Mutations in a helical minibinder against a response regulator receiver

The target is a response regulator receiver from Gammaproteobacteria.

Target sequence: MLEKMFEQAQNAYKPMNELLNLNTKVFEEMAEKQKTLVTEMMNDGMAFAKELGSQKDFSGVYQAQKSYMEGLQDKLVSASTDFYEMFTSTQEKAGEVIKSAATV

Starting binder sequence: MSEEEEELEEAEEEFEEAYERAEAAYERLKAAGKRLGEVLKNSSDVEEILEAFLNVTSSNGEYIRALREFVEAIEKIL

The two are predicted to dock like this:
């Protein structure tokens, strides 16, 4: 019993540290993507405000708003898709390590 | 009961509890990731996509904390 607990801890130590480091790196990449995305959305918002100020009629306003919303959506979907792919790959590895720690 | 035996018993308890917390945090993270995938496939709503993205970020932070605690519990046994 005591020997089995020690063996479980020994077997889990390196894989768990590896997962901790990997998930910390993923978290840092997520934060950078969020910062970039927010910055791009703010810049698009300012560009949209300038475009609105130059429009003379409802049709121009409608097209400016549509282009703005489509741009936001495209940026968000793209960033989220890239992250989702990296995340799923990482979590498959995490799930395998957690299962291994439970079965010594 | 000796101090060494009492400390080992506490370490075993912490190991089991930390393992359970890491497993639970992993399951929540997996669910959040699955939801993000479904939202990206099925939604054009910017607010819904952003919420799903941020939820994965939050769940990942909780998982990192649980993993750190588990590693610390392992270190007490080793």
């Amino acid at each position: 019993m005591l020997e089995k607990m020690f063996e479980q801890a020994q077997n889990a130590y390196k894989p768990m540290n590896e997962l901790l480091n990997l998930n910390t790196k993923v978290f840092e990449e997520m934060a950078e993507k969020q910062k970039t995305l927010v910055t791009e959305m703010m810049n698009d918002g300012m560009a949209f405000a300038k475009e609105l100020g130059s429009q003379k009629d409802f049709s121009g306003v409608y097209q400016a708003q549509k282009s703005y919303m489509e741009g936001l959506q495209d940026k968000l979907v793209s960033a989220s898709t890239d992250f989702y792919e990296m995340f799923t790959s990482t979590q498959e590895k995490a799930g395998e390590v957690i299962k291994s720690a439970a079965t010594v | 009961m000796s101090e060494e035996e009492e400390e080992l018993e506490e370490a075993e308890e912490e190991f089991e509890e930390a393992y359970e917390r890491a497993e639970a945090a992993y399951e929540r993270l997996k669910a959040a990731g699955k939801r993000l995938g479904e939202v990206l496939k099925n939604s054009s709503d910017v607010e819904e996509i952003l919420e799903a993205f941020l939820n994965v970020t939050s769940s990942n932070g909780e998982y990192i904390r649980a993993l750190r605690e588990f590693v610390e519990a392992i270190e007490k046994i080793l």

All structures and effects described here are computed, so each verdict reflects a model's assessment of the interface and not a laboratory measurement.

The first design, L67I/R68L in the binder's second helix, leaves predicted binding unchanged. Isoleucine at position 67 meets target L19 and L20 just as leucine does, and leucine at 68 keeps the arginine's contact with target L20. This nonpolar patch seems to accept either set of aliphatic carbons, and the starting sequence remains the running best.

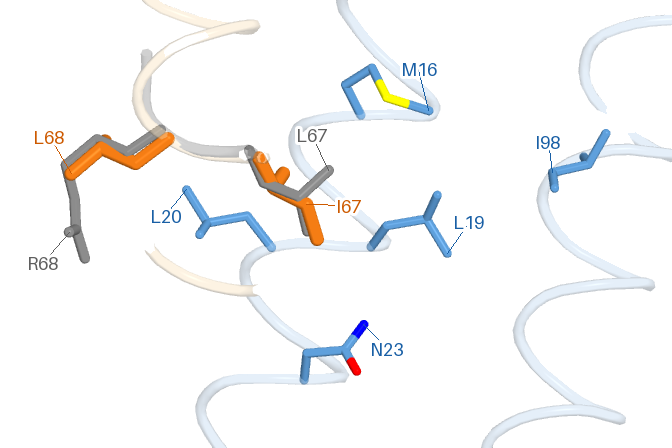
L67I/R68L near target L19, L20 and N23, with old side chains in gray, new ones in orange and target residues in blue. In every panel, a dashed line is a polar contact in that particular model; a bond that most other predictions lack is treated as absent in the text.

Y63Q, in the same helix, is expected to reduce affinity. The tyrosine lies against target N23 and A94, whereas the model cannot place the glutamine variant reliably. A smaller, flexible amide may be unable to fill the space that the ring spans between these residues.

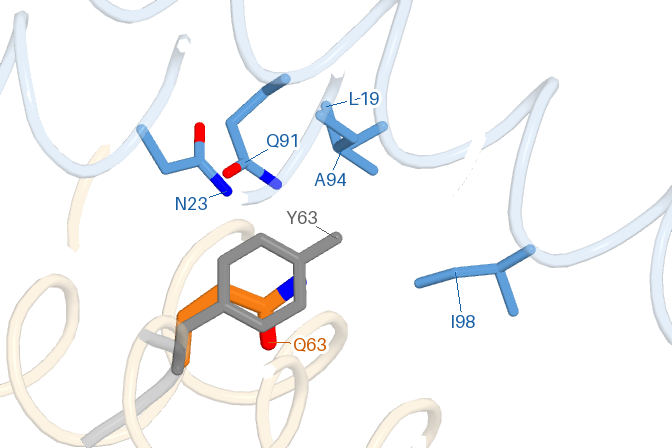
Y63Q with target N23, A94 and I98.

The second-helix mutation I49T is predicted to be neutral. Threonine, branched like isoleucine but smaller and more polar, still reaches target L76. Elsewhere, the backbone of binder S44 gains a hydrogen bond to target Q73 while binder Y63 loses target A94, and the mutation is not kept.

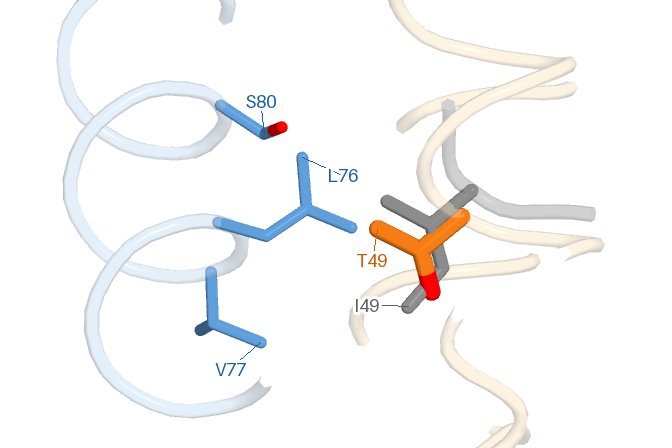
I49T beside target L76, V77 and S80.

L67F/L78N brings a large predicted loss. In the running best, binder L67 rests on target L19 and L20, and the terminal L78 lies among target F6, A9, Q10 and Y13. The mutant's arrangement is uncertain. A ring may crowd the first site and an amide may cover the second poorly, but the two effects cannot be separated.

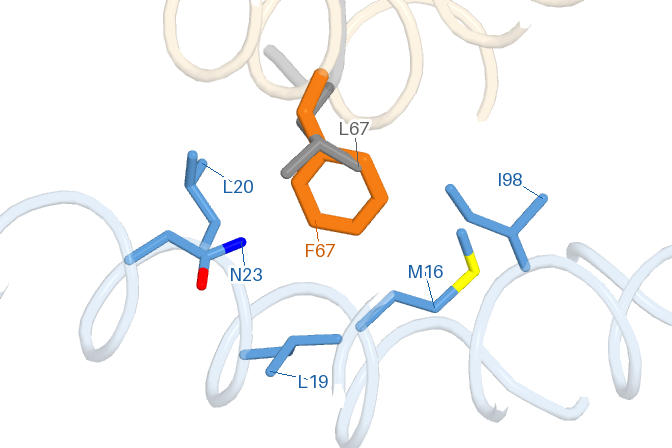
L67F with target M16, L19, L20 and N23.

With L40M/I77S, the binder is much less likely to bind, by the model. Its L40, in the first helix, originally touches target S80 and Y84, and its I77, at the end of the second, touches target M5, F6 and A9. Neither replacement is placed with confidence. Serine gives up much more nonpolar surface than methionine does, although either mutation could contribute.

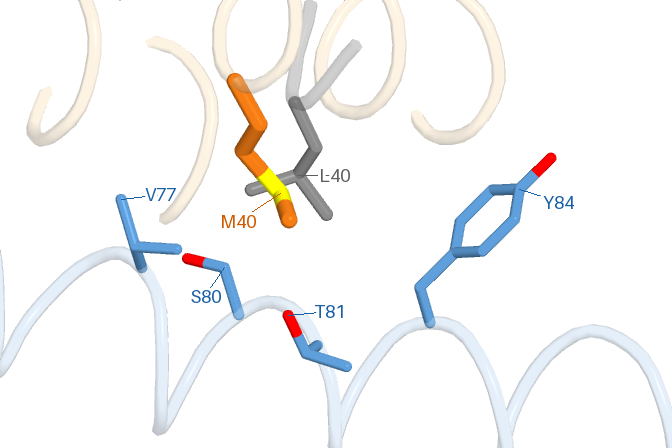
L40M near target S80, T81 and Y84.

L36V, in the first helix, leaves predicted binding unchanged. The shorter valine preserves the leucine's contact with target Y84, suggesting that a modest aliphatic group suffices beside this ring. The running best keeps leucine.

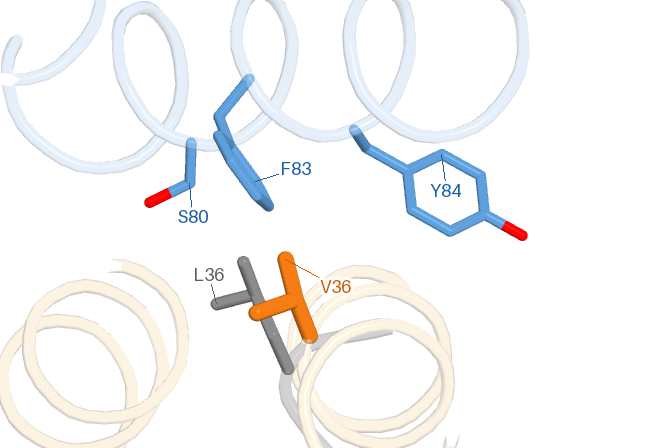
L36V alongside target S80, F83 and Y84.

L67Y is predicted to be deleterious. The leucine's contacts with target L19 and L20 give way to an arrangement the model cannot resolve. Since isoleucine is tolerated here and both designs with an aromatic replacement fare worse, the site probably suits a compact aliphatic side chain.

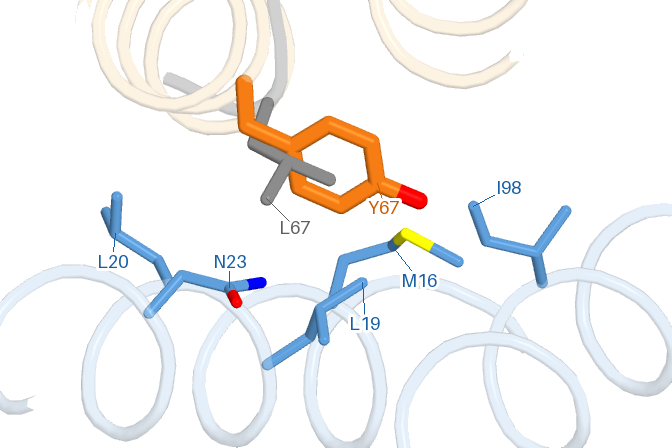
L67Y among target L19, L20, N23 and I98.

For F15H/I77W, predicted binding is reduced. Binder F15 and I77 approach one region from different helices, the former touching target M5, Q8 and A9 and the latter target M5, F6 and A9. With no dependable geometry for the mutant, both the polarity of histidine and the bulk of tryptophan are possible causes.

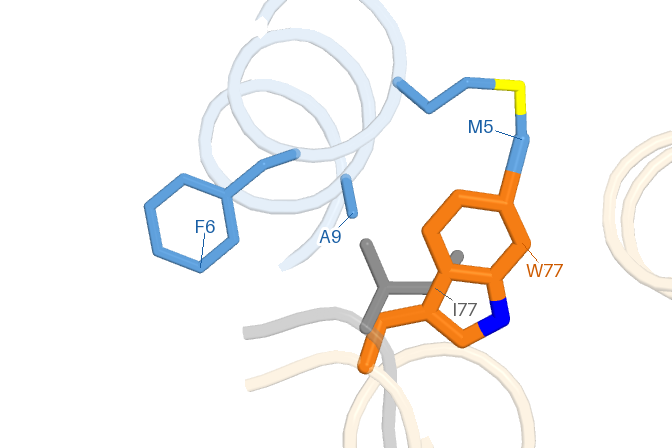
I77W with target M5, F6 and A9.

R68W has no appreciable effect on predicted affinity. Tryptophan contacts target L20, as arginine and leucine do, and finds no further partner. Binder position 68 thus appears indifferent to considerable changes in size and charge.

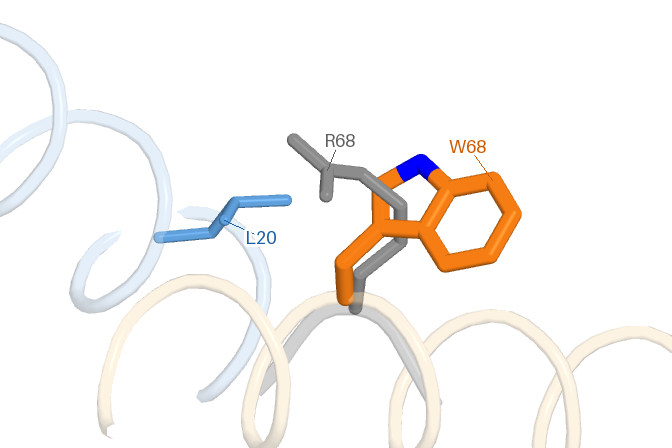
R68W next to target L20.

L8K/L78F gives a predicted loss. Binder L8, early in the first helix, lies against target L2, while binder L78 covers target F6, A9, Q10 and Y13. Where the new side chains settle is unclear. Lysine may put a charge on a nonpolar contact, or the rigid ring may fit less well than leucine, and neither can be singled out. The starting sequence is still the running best.

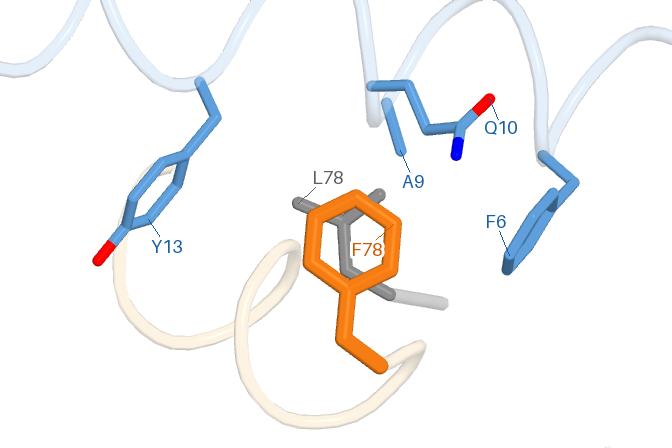
L78F with target F6, A9, Q10 and Y13.

A22L, in the first helix, is expected to enhance affinity greatly. Alanine makes no consistent contact with the target, but leucine reaches target I98, plausibly filling a gap with nonpolar surface. Other contacts shift too: binder V46, F53 and T57 gain target L72, L37 and Q34, respectively, while binder V56, Y63 and V71 lose target F87, A94 and N17. This design becomes the running best.

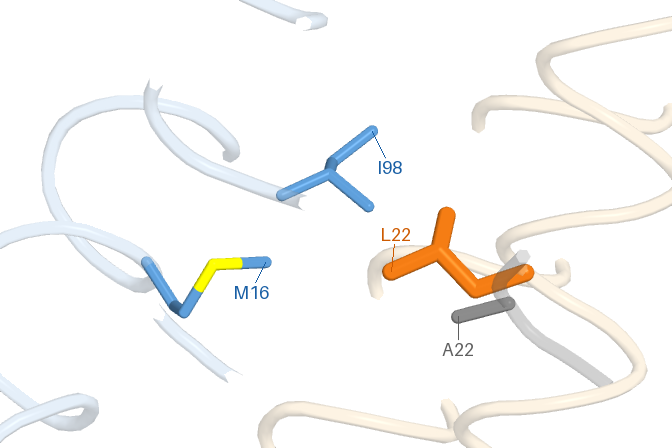
A22L with target M16 and I98.

On this background, I64V in the second helix is predicted to be neutral. Valine is shorter by a carbon yet retains target N23 and F27, so the extra carbon appears dispensable. Nearby, binder N60 trades target F27 for M30. The running best stays as it is.

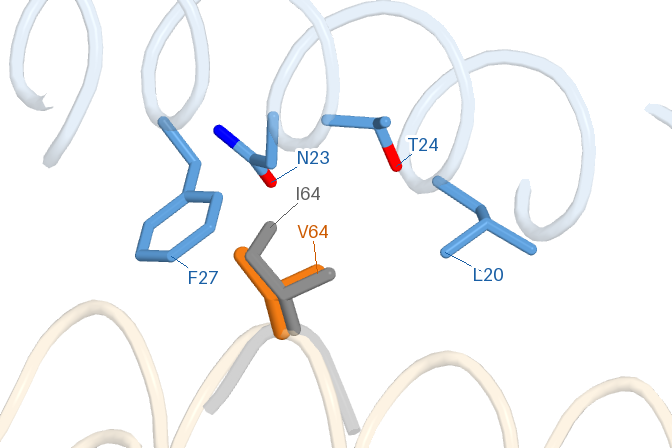
I64V near target N23, T24 and F27.

G33F/V71W produces a large predicted loss. Binder G33, in the first helix, only grazes target Y84 and F87, whereas phenylalanine engages both along with F83. In the second helix, tryptophan adds target Y13 and N17 to the valine's partners, M16 and L20. These added contacts do not explain the loss. Bulk at either site might disturb the wider fit, since binder L36 parts from target Y84 and binder F53 from target Q34.

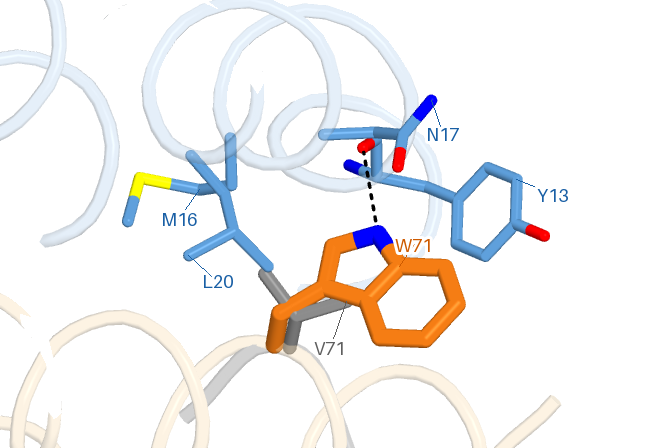
V71W with target Y13, M16, N17 and L20.

With V46I, near the start of the second helix, predicted binding is unchanged. Valine touches target L72, Q73 and L76, while isoleucine keeps Q73 and exchanges the two leucines for target M69. One nonpolar partner apparently substitutes for the others, and the mutation is not carried forward.

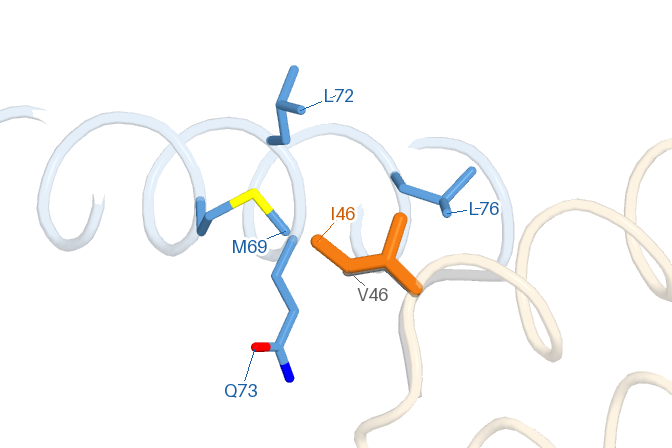
V46I beside target M69, L72, Q73 and L76.

The first-helix mutation E12Y is predicted to be neutral. Glutamate lies against target M1 and M5, and tyrosine against target L2 and M5. The ring might suit these nonpolar neighbors, but any benefit may be offset elsewhere, as binder I77 loses target M5. The running best retains glutamate.

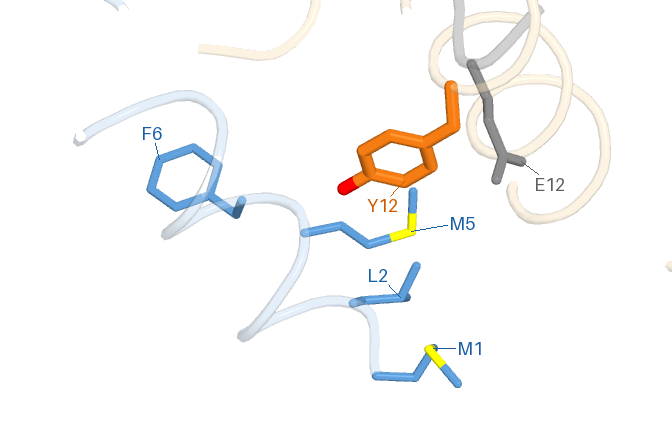
E12Y near target M1, L2 and M5.

K34N/I64V is predicted to be beneficial and becomes the running best. Binder K34, in the first helix, has no persistent partner on the target, and asparagine only brushes target F87 and Q91. Valine at 64 again keeps the isoleucine's contacts with target N23 and F27. Because I64V alone is neutral on the same background, the gain probably comes from K34N, by itself or in combination, although such faint contacts do not explain it.

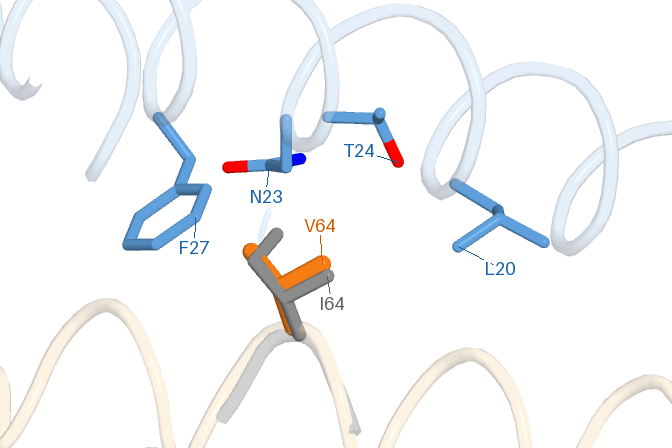
I64V with target L20, N23, T24 and F27.

I77K is expected to reduce affinity sharply. Isoleucine sits among target M5, F6 and A9, whereas lysine makes only a glancing contact with A9, and binder F15 also loses target Q8. A charged, flexible side chain is probably a poor match for this hydrophobic patch. The losses in the paired designs containing I77S and I77W are consistent with a preference for isoleucine, but only this design isolates the position.

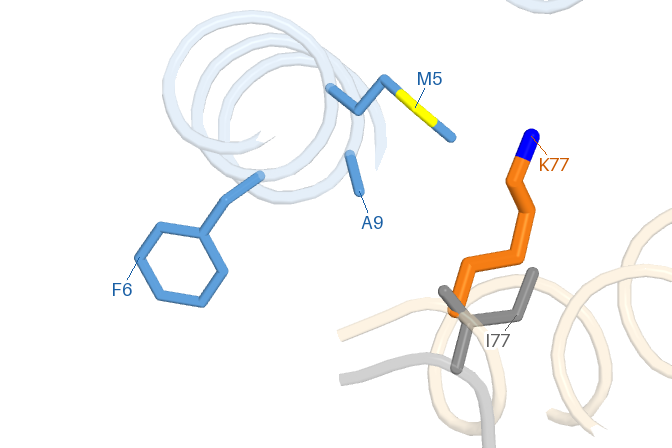
I77K with target M5, F6 and A9.

For V56A, in the second helix, predicted binding is improved. Valine scarcely meets target F83 in the running best, whereas alanine rests against the ring, and binder L36 gains a contact with it as well. Removing the branched side chain may let both binder helices settle more closely around this phenylalanine. The mutation joins the running best.

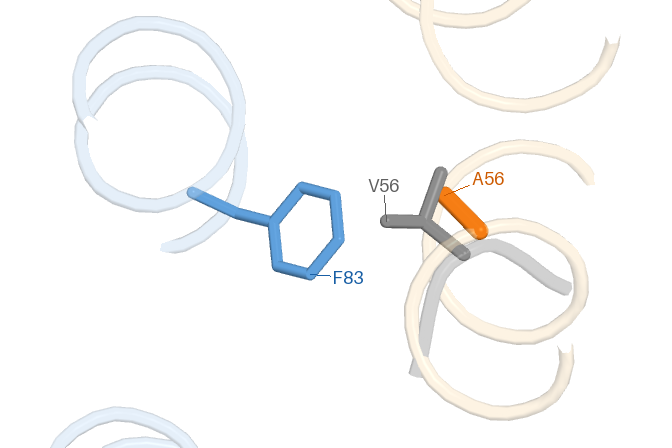
V56A beside target F83.

F15A/N60D is about as likely to bind as the running best, by the model. Alanine at 15 gives up the phenylalanine's contact with target Q8, while aspartate at 60, in the second helix, keeps the asparagine's contact with target F83 and adds F27. Elsewhere, binder Y63 gains target I98 and binder I74 loses target A12 and M16. The mutations may each be harmless or may offset one another, and neither is kept.

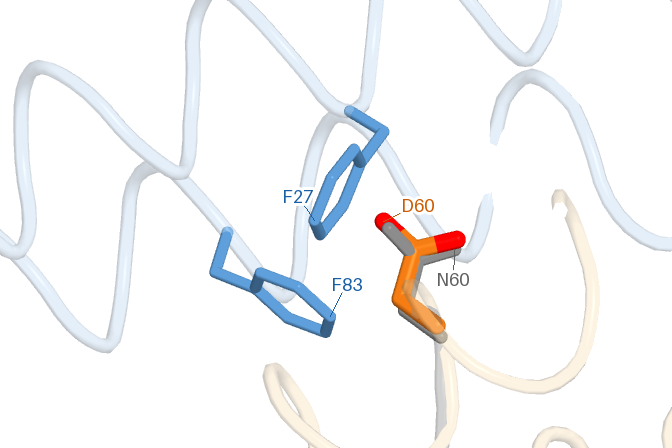
N60D with target F27 and F83.

The best design overall is A22L/K34N/V56A/I64V, which has a confidently modelled interface and a large predicted gain over the starting binder.

Final binder sequence: MSEEEEELEEAEEEFEEAYERLEAAYERLKAAGNRLGEVLKNSSDVEEILEAFLNATSSNGEYVRALREFVEAIEKIL

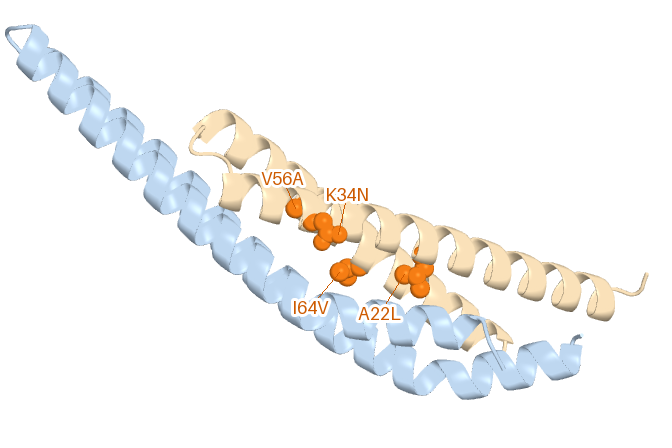
The final complex, with the target in pale blue, the binder in pale orange and the side chains of A22L/K34N/V56A/I64V as orange spheres.

The predictions favor a long, mostly nonpolar face formed by both binder helices, with side chains sized to the local surface. The clearest gains come from leucine at binder position 22, which reaches target I98, and alanine at 56, which appears to leave room for target F83. Asparagine at 34 is also favored, at least alongside valine at 64, for reasons the contacts leave open. Single mutations support keeping tyrosine at 63 against target N23, a compact aliphatic residue at 67 against target L19 and L20, and isoleucine at 77 against target M5, F6 and A9. Binder Y19, Y26, F53 and I74 also contribute substantially to the modelled interface, and binder E75 forms a hydrogen bond with target Y13, although none of these is tested by mutation.

The predictions allow some latitude at binder positions 12, 36, 46, 49, 64 and 68. They disfavor glutamine at 63, tyrosine and perhaps other rings at 67, and especially lysine at 77. Large aromatics at 33 and 71 and replacements of binder L78 also warrant caution, though that evidence comes only from paired mutations. On this target, the model appears to favor a close fit over added bulk, even when the bulk brings more contacts.